The target is a PilZ domain-containing protein from Bacillaceae.

Target sequence: MLYKRNEYFRYTFEEPFKATFRLIKDASETSPEEISKKGNCKMIDISPKGVKMYSELFIAIDKLNHVELQFQLDETPMQIIGEFIWSRRQKEGFEYGVRLMGDEVSESLIISELKSRRKKELELKK

Starting nanobody, numbered sequentially along the chain: QVQLVESGGGLVQAGGSLRLSCAASGSISRFSRVGWYRQAPGKQRELVAAIYSPELIKYADSVKGRFTLSRDNAKNTVYLQMNSLKPEDTAVYYCNVLGFNDYWGQGTQVTVSS

The predicted pose of the binder on its target:
């Protein structure tokens, strides 16, 4: 899986990919930290630095701007904190843009897991 | 399954320092939110400090500049360096890891005498 180095790496799933999330309301001077129960979502695309996710749940991202995402692209389950960047209404739910708050380790892991997943998909089509 | 064990608590005079450690029995993701909470008798548990990401660490206002949270992913251990301790810091301190499950330690007592 080769990508241009001058552009964002981005992988679009053939079918929306199952994931779970928790919403995080950061602690403030007047309010304690709040962490939601797990919810279900689907990832539309992923890059080392971001995810476009879909959910039927309306999320007020201006008030709840952090999210913990959990997913398993291939062999390694991942969990990572992200920041909601934008939201968009769709026919049956909402899309949300999430910036992943990782580093070069998480970025490399996402890439290697996607490469492994793609290799297995190609072998099954033979 | 992950078990968290806190250590490093004890009795210290005001102005002193303590270093709390939280060792995990299993592997935890370096991207999991980890943190320390504390609870004084008769009070609600409050967040002391948390690492949300490699680039985002938050501290309660009451401990900023005095406490430093860090993690050693190779050792599956989280540290809370507590300097310039005050009697108001007296509490049971709990380690917390937000992974696939919400994991909590048993707590370690910190007592700061005047």

All structures and binding effects here were computed rather than measured, and could be mistaken.

Benchmarked against the starting design, the glycine 99 to leucine mutant ranked far lower for predicted binding. In the binder's CDR3 loop, Gly99 had made backbone hydrogen bonds to target Arg22 and Gln70. Leucine lost these and only grazed target Gln79. Glycine has no side chain, which probably let the backbone approach the target closely.

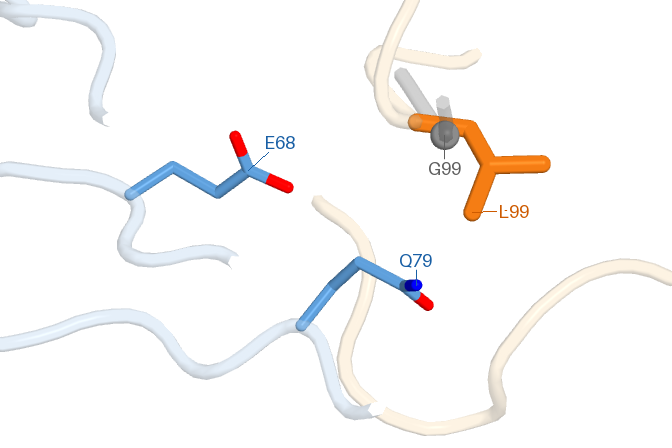
Glycine 99 to leucine near target Glu68 and Gln79, with the old residue gray, the new one orange and target residues blue. Throughout, dashed lines are the polar contacts of just the one model drawn; some don't hold up in repeat predictions, and the text doesn't count them.

Predicted binding after serine 29 to valine and phenylalanine 100 to isoleucine fell sharply. In CDR1, Ser29 had rested on target Gln79. In CDR3, Phe100 had lain against target Gln70, Pro77 and Gln79, its backbone hydrogen-bonding to Arg22, Lys38 and Gln79. Neither replacement held a steady contact, so either could have been responsible.

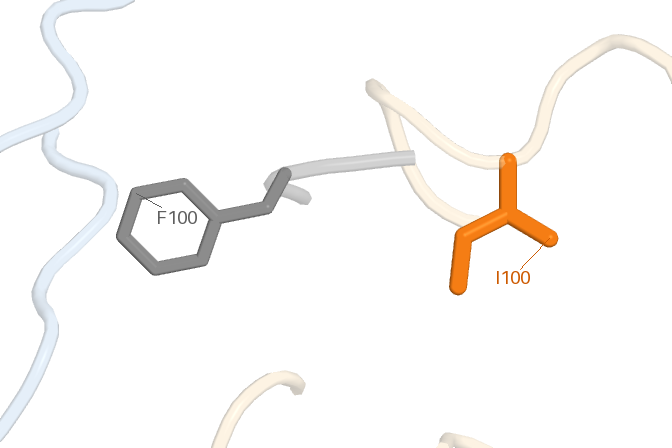
Phenylalanine 100 to isoleucine, with the old binder laid onto the new pose and no target residue close enough to draw.

In the arginine 30 to phenylalanine and phenylalanine 100 to serine mutant, the modelled interaction was weakened. Phe30 in CDR1 still touched target Val105 but could not keep arginine's salt bridge to target Asp103. Ser100 made no lasting contact, and the binder shifted. Losing the ring at position 100 plausibly hurt, though the mutations were not separated.

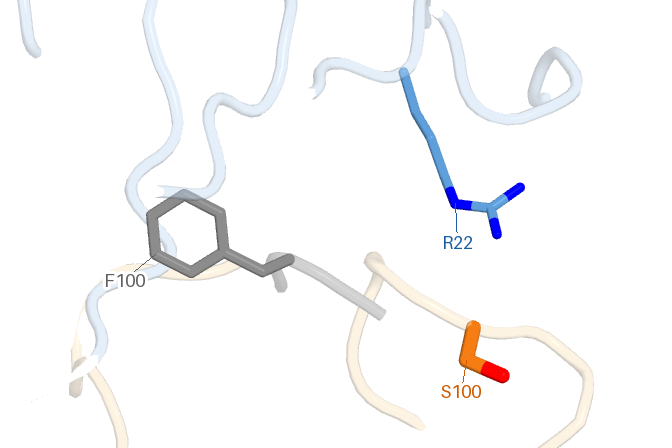
Phenylalanine 100 to serine with target Arg22, the old binder laid onto the new pose.

Arginine 30 to isoleucine with serine 32 to alanine raised predicted binding. Ile30 had no stable target contact, while Ala32 in CDR1 replaced serine's hydrogen bond to target Gln79 with simple packing. The binder shifted, gaining backbone hydrogen bonds from Phe31 to target Ile81 and from Arg33 to target Glu68. This new seating may have outweighed the lost salt bridges, from Arg30 to target Asp103 and from Lys58 to target Asp26. Neither mutation could be credited alone, and both were carried forward in the best design so far.

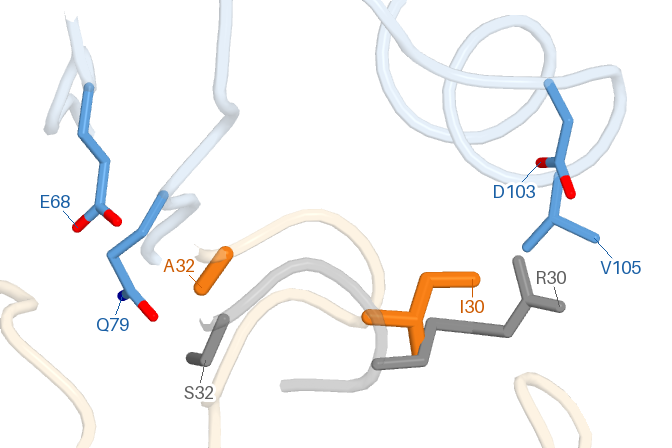
Serine 32 to alanine and arginine 30 to isoleucine, with target Glu68, Gln79, Asp103 and Val105.

Computationally, the binder carrying phenylalanine 100 to leucine bound less favorably than the best design so far. Phe100 had covered target Gln70, Phe71, Pro77 and Gln79, with a backbone hydrogen bond to Lys38. Leucine merely brushed Gln79. This lone mutation suggested that hydrophobicity was not enough, and that the site suited a broad, flat ring.

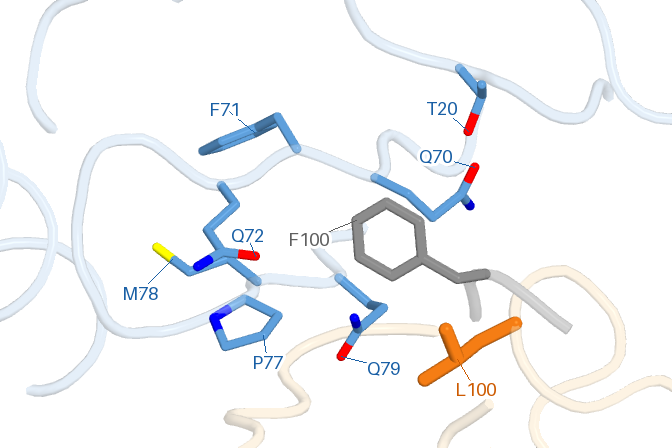
Phenylalanine 100 to leucine, with target residues including Gln70, Phe71, Pro77 and Gln79.

Against the best design so far, the glycine 99 to histidine mutant ranked far lower for predicted binding. The glycine backbone had been hydrogen-bonded to target Glu68 and Gln70, but with histidine the binder could not be placed reliably. As with leucine, there was probably no room for the side chain.

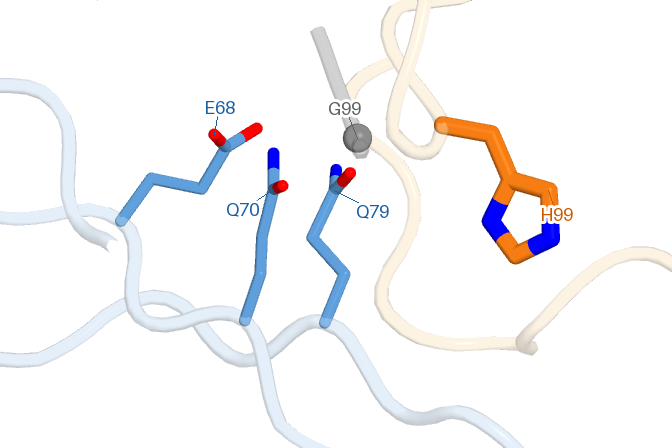
Glycine 99 to histidine, with target Glu68, Gln70 and Gln79.

Expected binding after serine 29 to leucine was greatly reduced. Ser29 had hydrogen-bonded to target Gln79 through both its backbone and its hydroxyl, whereas leucine scarcely reached that residue. Binder Arg33 also lost its packing against target Ile24 and Ile35. A small polar residue seemed to fit this spot better than a branched hydrophobic one.

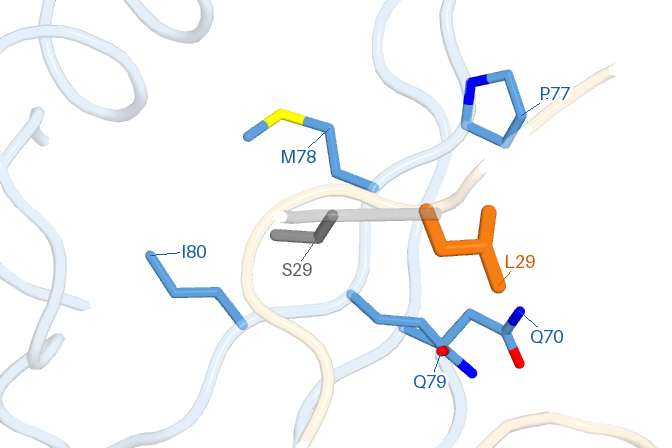
Serine 29 to leucine, with target Gln70 and Pro77 through Ile80.

In the arginine 33 to valine mutant, the predicted interaction was severely weakened, and no dependable pose emerged. Arg33 in CDR1 had lain along target Ile24 and Ile35 while forming a salt bridge with target Glu33. Arginine offers a long hydrocarbon stem and a positive tip, and valine presumably lacked both the reach and the charge.

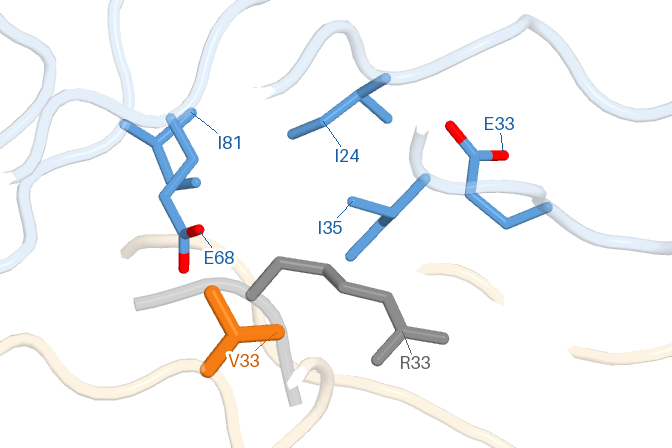
Arginine 33 to valine, with target Ile24, Glu33, Ile35, Glu68 and Ile81.

Here leucine 56 to proline lowered predicted binding drastically, leaving the binder's placement uncertain. Leu56 in CDR2 had only skimmed target Asp26 and His66, so lost contacts hardly explained the result. Proline restricts the backbone and lacks an amide hydrogen, and it may have distorted the loop.

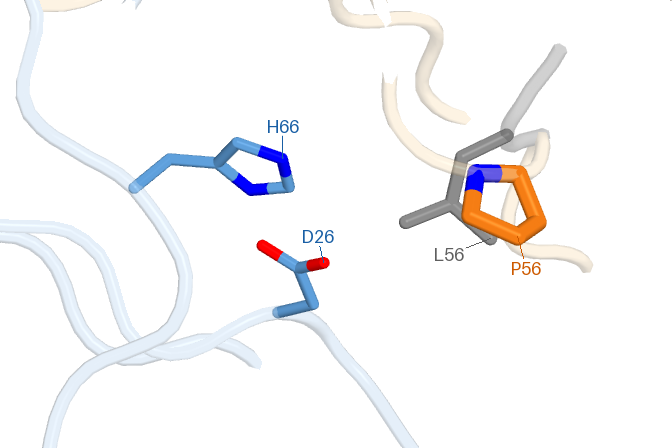
Leucine 56 to proline laid onto the earlier design's pose, with target Asp26 and His66.

Computationally, the binder carrying leucine 56 to valine bound more favorably than the best design so far. Valine settled against target His66, as did binder Ser53, and binder Ser29 gained backbone-to-backbone hydrogen bonds with target Pro77 and Gln79. The shorter side chain perhaps let CDR2 sit closer without proline's constraints. Val56 joined Ile30 and Ala32 in the best design so far.

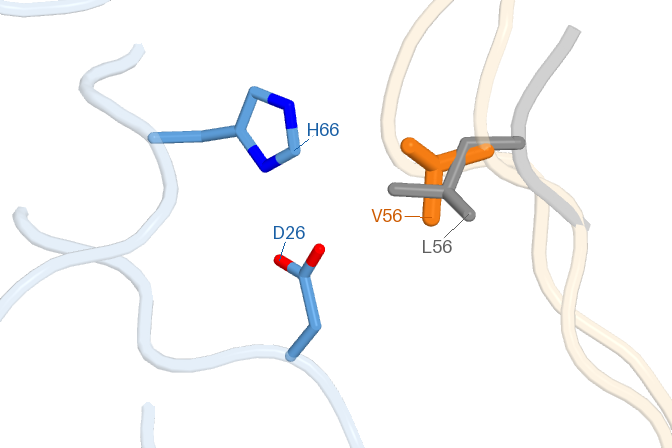
Leucine 56 to valine, with target Asp26 and His66.

Benchmarked against that design, the serine 53 to arginine mutant ranked far lower for predicted binding. Ser53 in CDR2 had nestled against target His66 and Met101, and arginine yielded no trustworthy pose. A long, charged side chain probably could not fit there.

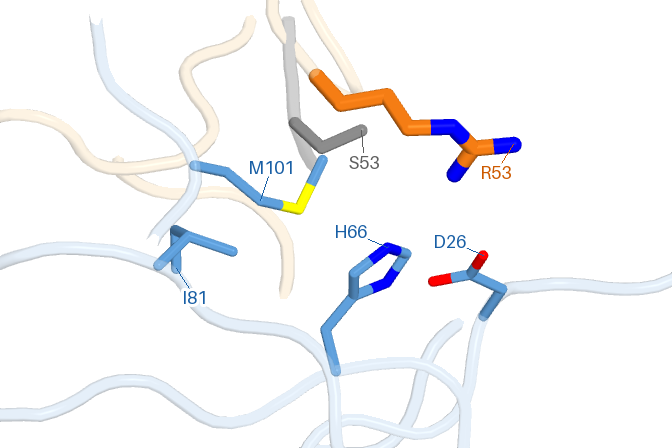
Serine 53 to arginine, with target Asp26, His66, Ile81 and Met101.

Modelled binding after phenylalanine 31 to methionine and arginine 33 to glutamine dropped steeply, with no convincing pose. Phe31 in CDR1 had sat among target Met78, Ile80, Val105, Ser106 and Leu109, a largely hydrophobic patch where strand meets helix. Flexible methionine may have filled it poorly, while neutral glutamine could not form a salt bridge with target Glu33. Their separate costs remained unknown.

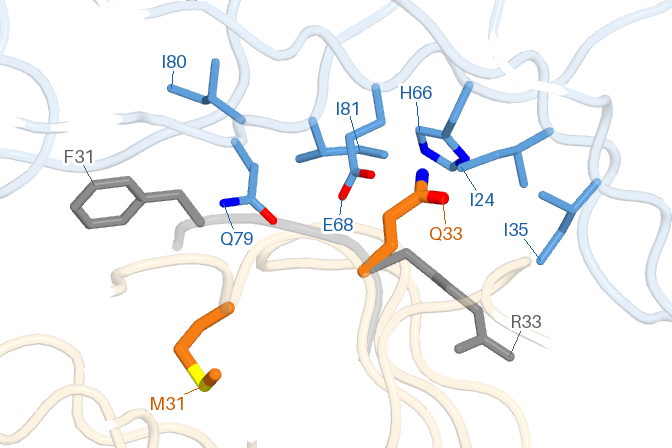
Phenylalanine 31 to methionine and arginine 33 to glutamine laid onto the earlier pose, with target residues including Ile24, Ile35, Glu68 and Ile80.

In the serine 53 to alanine and tyrosine 103 to tryptophan mutant, the predicted interaction was roughly preserved. Ala53 kept serine's contacts with target His66 and Met101, suggesting that small size mattered more than the hydroxyl. Trp103 in CDR3 leaned on target Gln79, which tyrosine had hardly met, but binder Ser29 lost its backbone pairing with the target. Gains and losses may have cancelled, and neither mutation was kept.

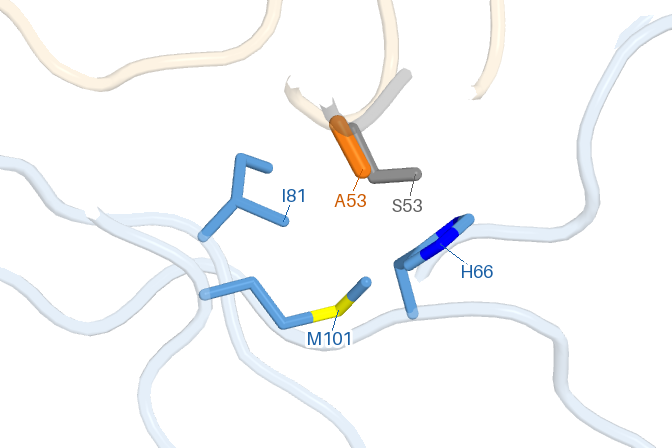
Serine 53 to alanine, with target His66, Ile81 and Met101.

Alanine 32 to aspartate with phenylalanine 100 to valine lowered expected binding sharply, and no reliable complex was found. Ala32 had been tucked against target Glu68 and Gln79, so aspartate would have put a negative charge beside another. Valine also removed the ring lying on target Gln70, Phe71 and Gln79. Either change could have been damaging.

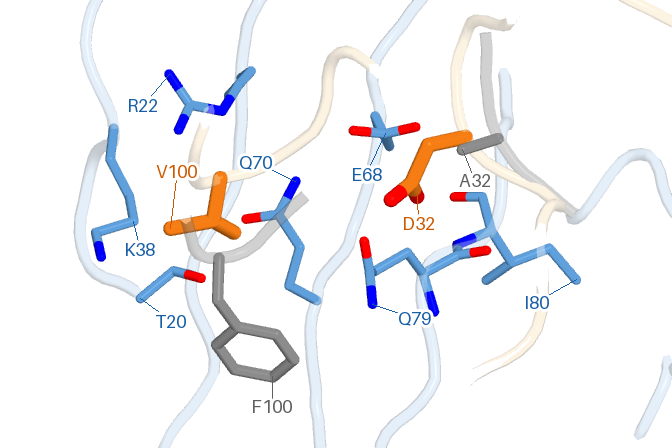
Phenylalanine 100 to valine and alanine 32 to aspartate laid onto the earlier pose, with target residues including Lys38, Glu68, Gln70 and Gln79.

Computationally, the binder carrying alanine 32 to histidine bound far less favorably than the best design so far. Its position on the target was unresolved. The space by target Glu68 and Gln79 that held alanine's methyl group was probably too tight for a ring.

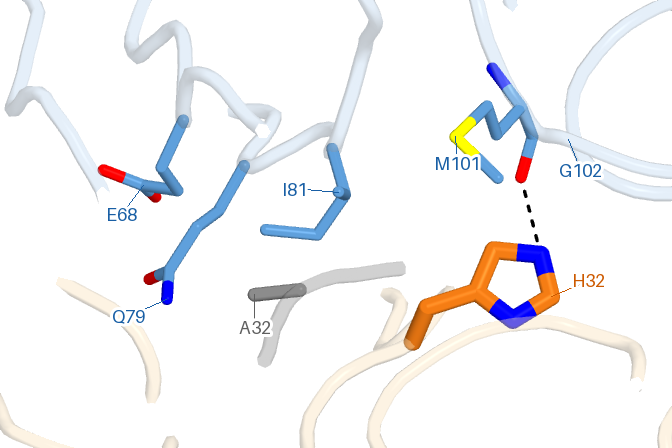
Alanine 32 to histidine, with target residues including Glu68, Gln79 and Ile81.

Against the best design so far, the alanine 32 to methionine and glycine 99 to serine mutant ranked far lower for predicted binding. Met32 touched target Gln79 but no longer Glu68. Ser99 hydrogen-bonded to target Gln79, giving up glycine's backbone bonds to target Arg22 and Glu68. Binder Ser29 and Phe31 also lost their backbone pairing with target Gln79. Added bulk at either position may have pushed the loops away.

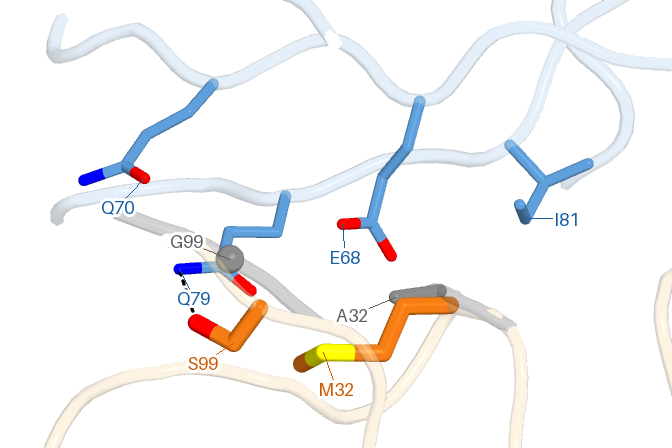
Alanine 32 to methionine and glycine 99 to serine, with target Glu68, Gln70, Gln79 and Ile81.

The best design overall carried arginine 30 to isoleucine, serine 32 to alanine and leucine 56 to valine. It ranked far above the start for predicted binding, and its interface was modelled with confidence.

Final sequence: QVQLVESGGGLVQAGGSLRLSCAASGSISIFARVGWYRQAPGKQRELVAAIYSPEVIKYADSVKGRFTLSRDNAKNTVYLQMNSLKPEDTAVYYCNVLGFNDYWGQGTQVTVSS

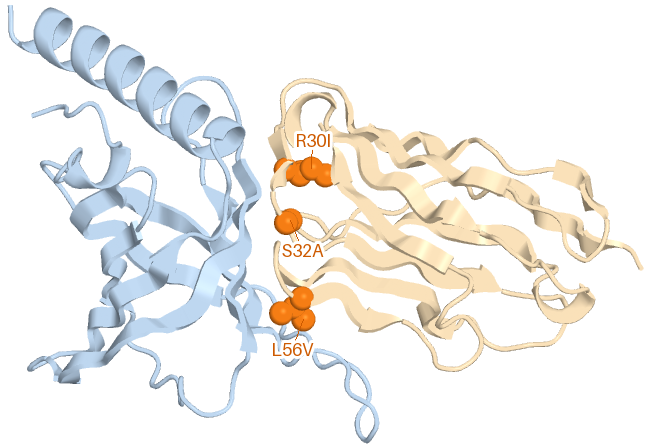
The final complex, with the target pale blue, the binder pale orange and the side chains that differ from the start as orange spheres.

The predictions favored a binder whose backbone came close to the target's strands, with CDR1 pairing along target Pro77, Gln79 and Ile81, and Gly99 hydrogen-bonding to target Arg22 and Glu68. That fit appeared to need small binder residues: serine at 29, alanine at 32, glycine at 99 and serine or perhaps alanine at 53, with valine at 56 against target His66.

Around these, the favored large side chains were Phe100 on target Gln70, Phe71 and Gln79, and Arg33 spanning target Ile24 and Ile35 to reach Glu33. Phe31 filled the hydrophobic patch, though it was never mutated alone. Binder Tyr37 and Tyr52, both untested, also hydrogen-bonded to target Glu33, while the salt bridge from position 30 appeared dispensable. The predictions argued against bulk at binder positions 29, 32, 53 and 99, proline at 56, loss of the ring at 100 or the arginine at 33, and probably a negative charge beside target Glu68.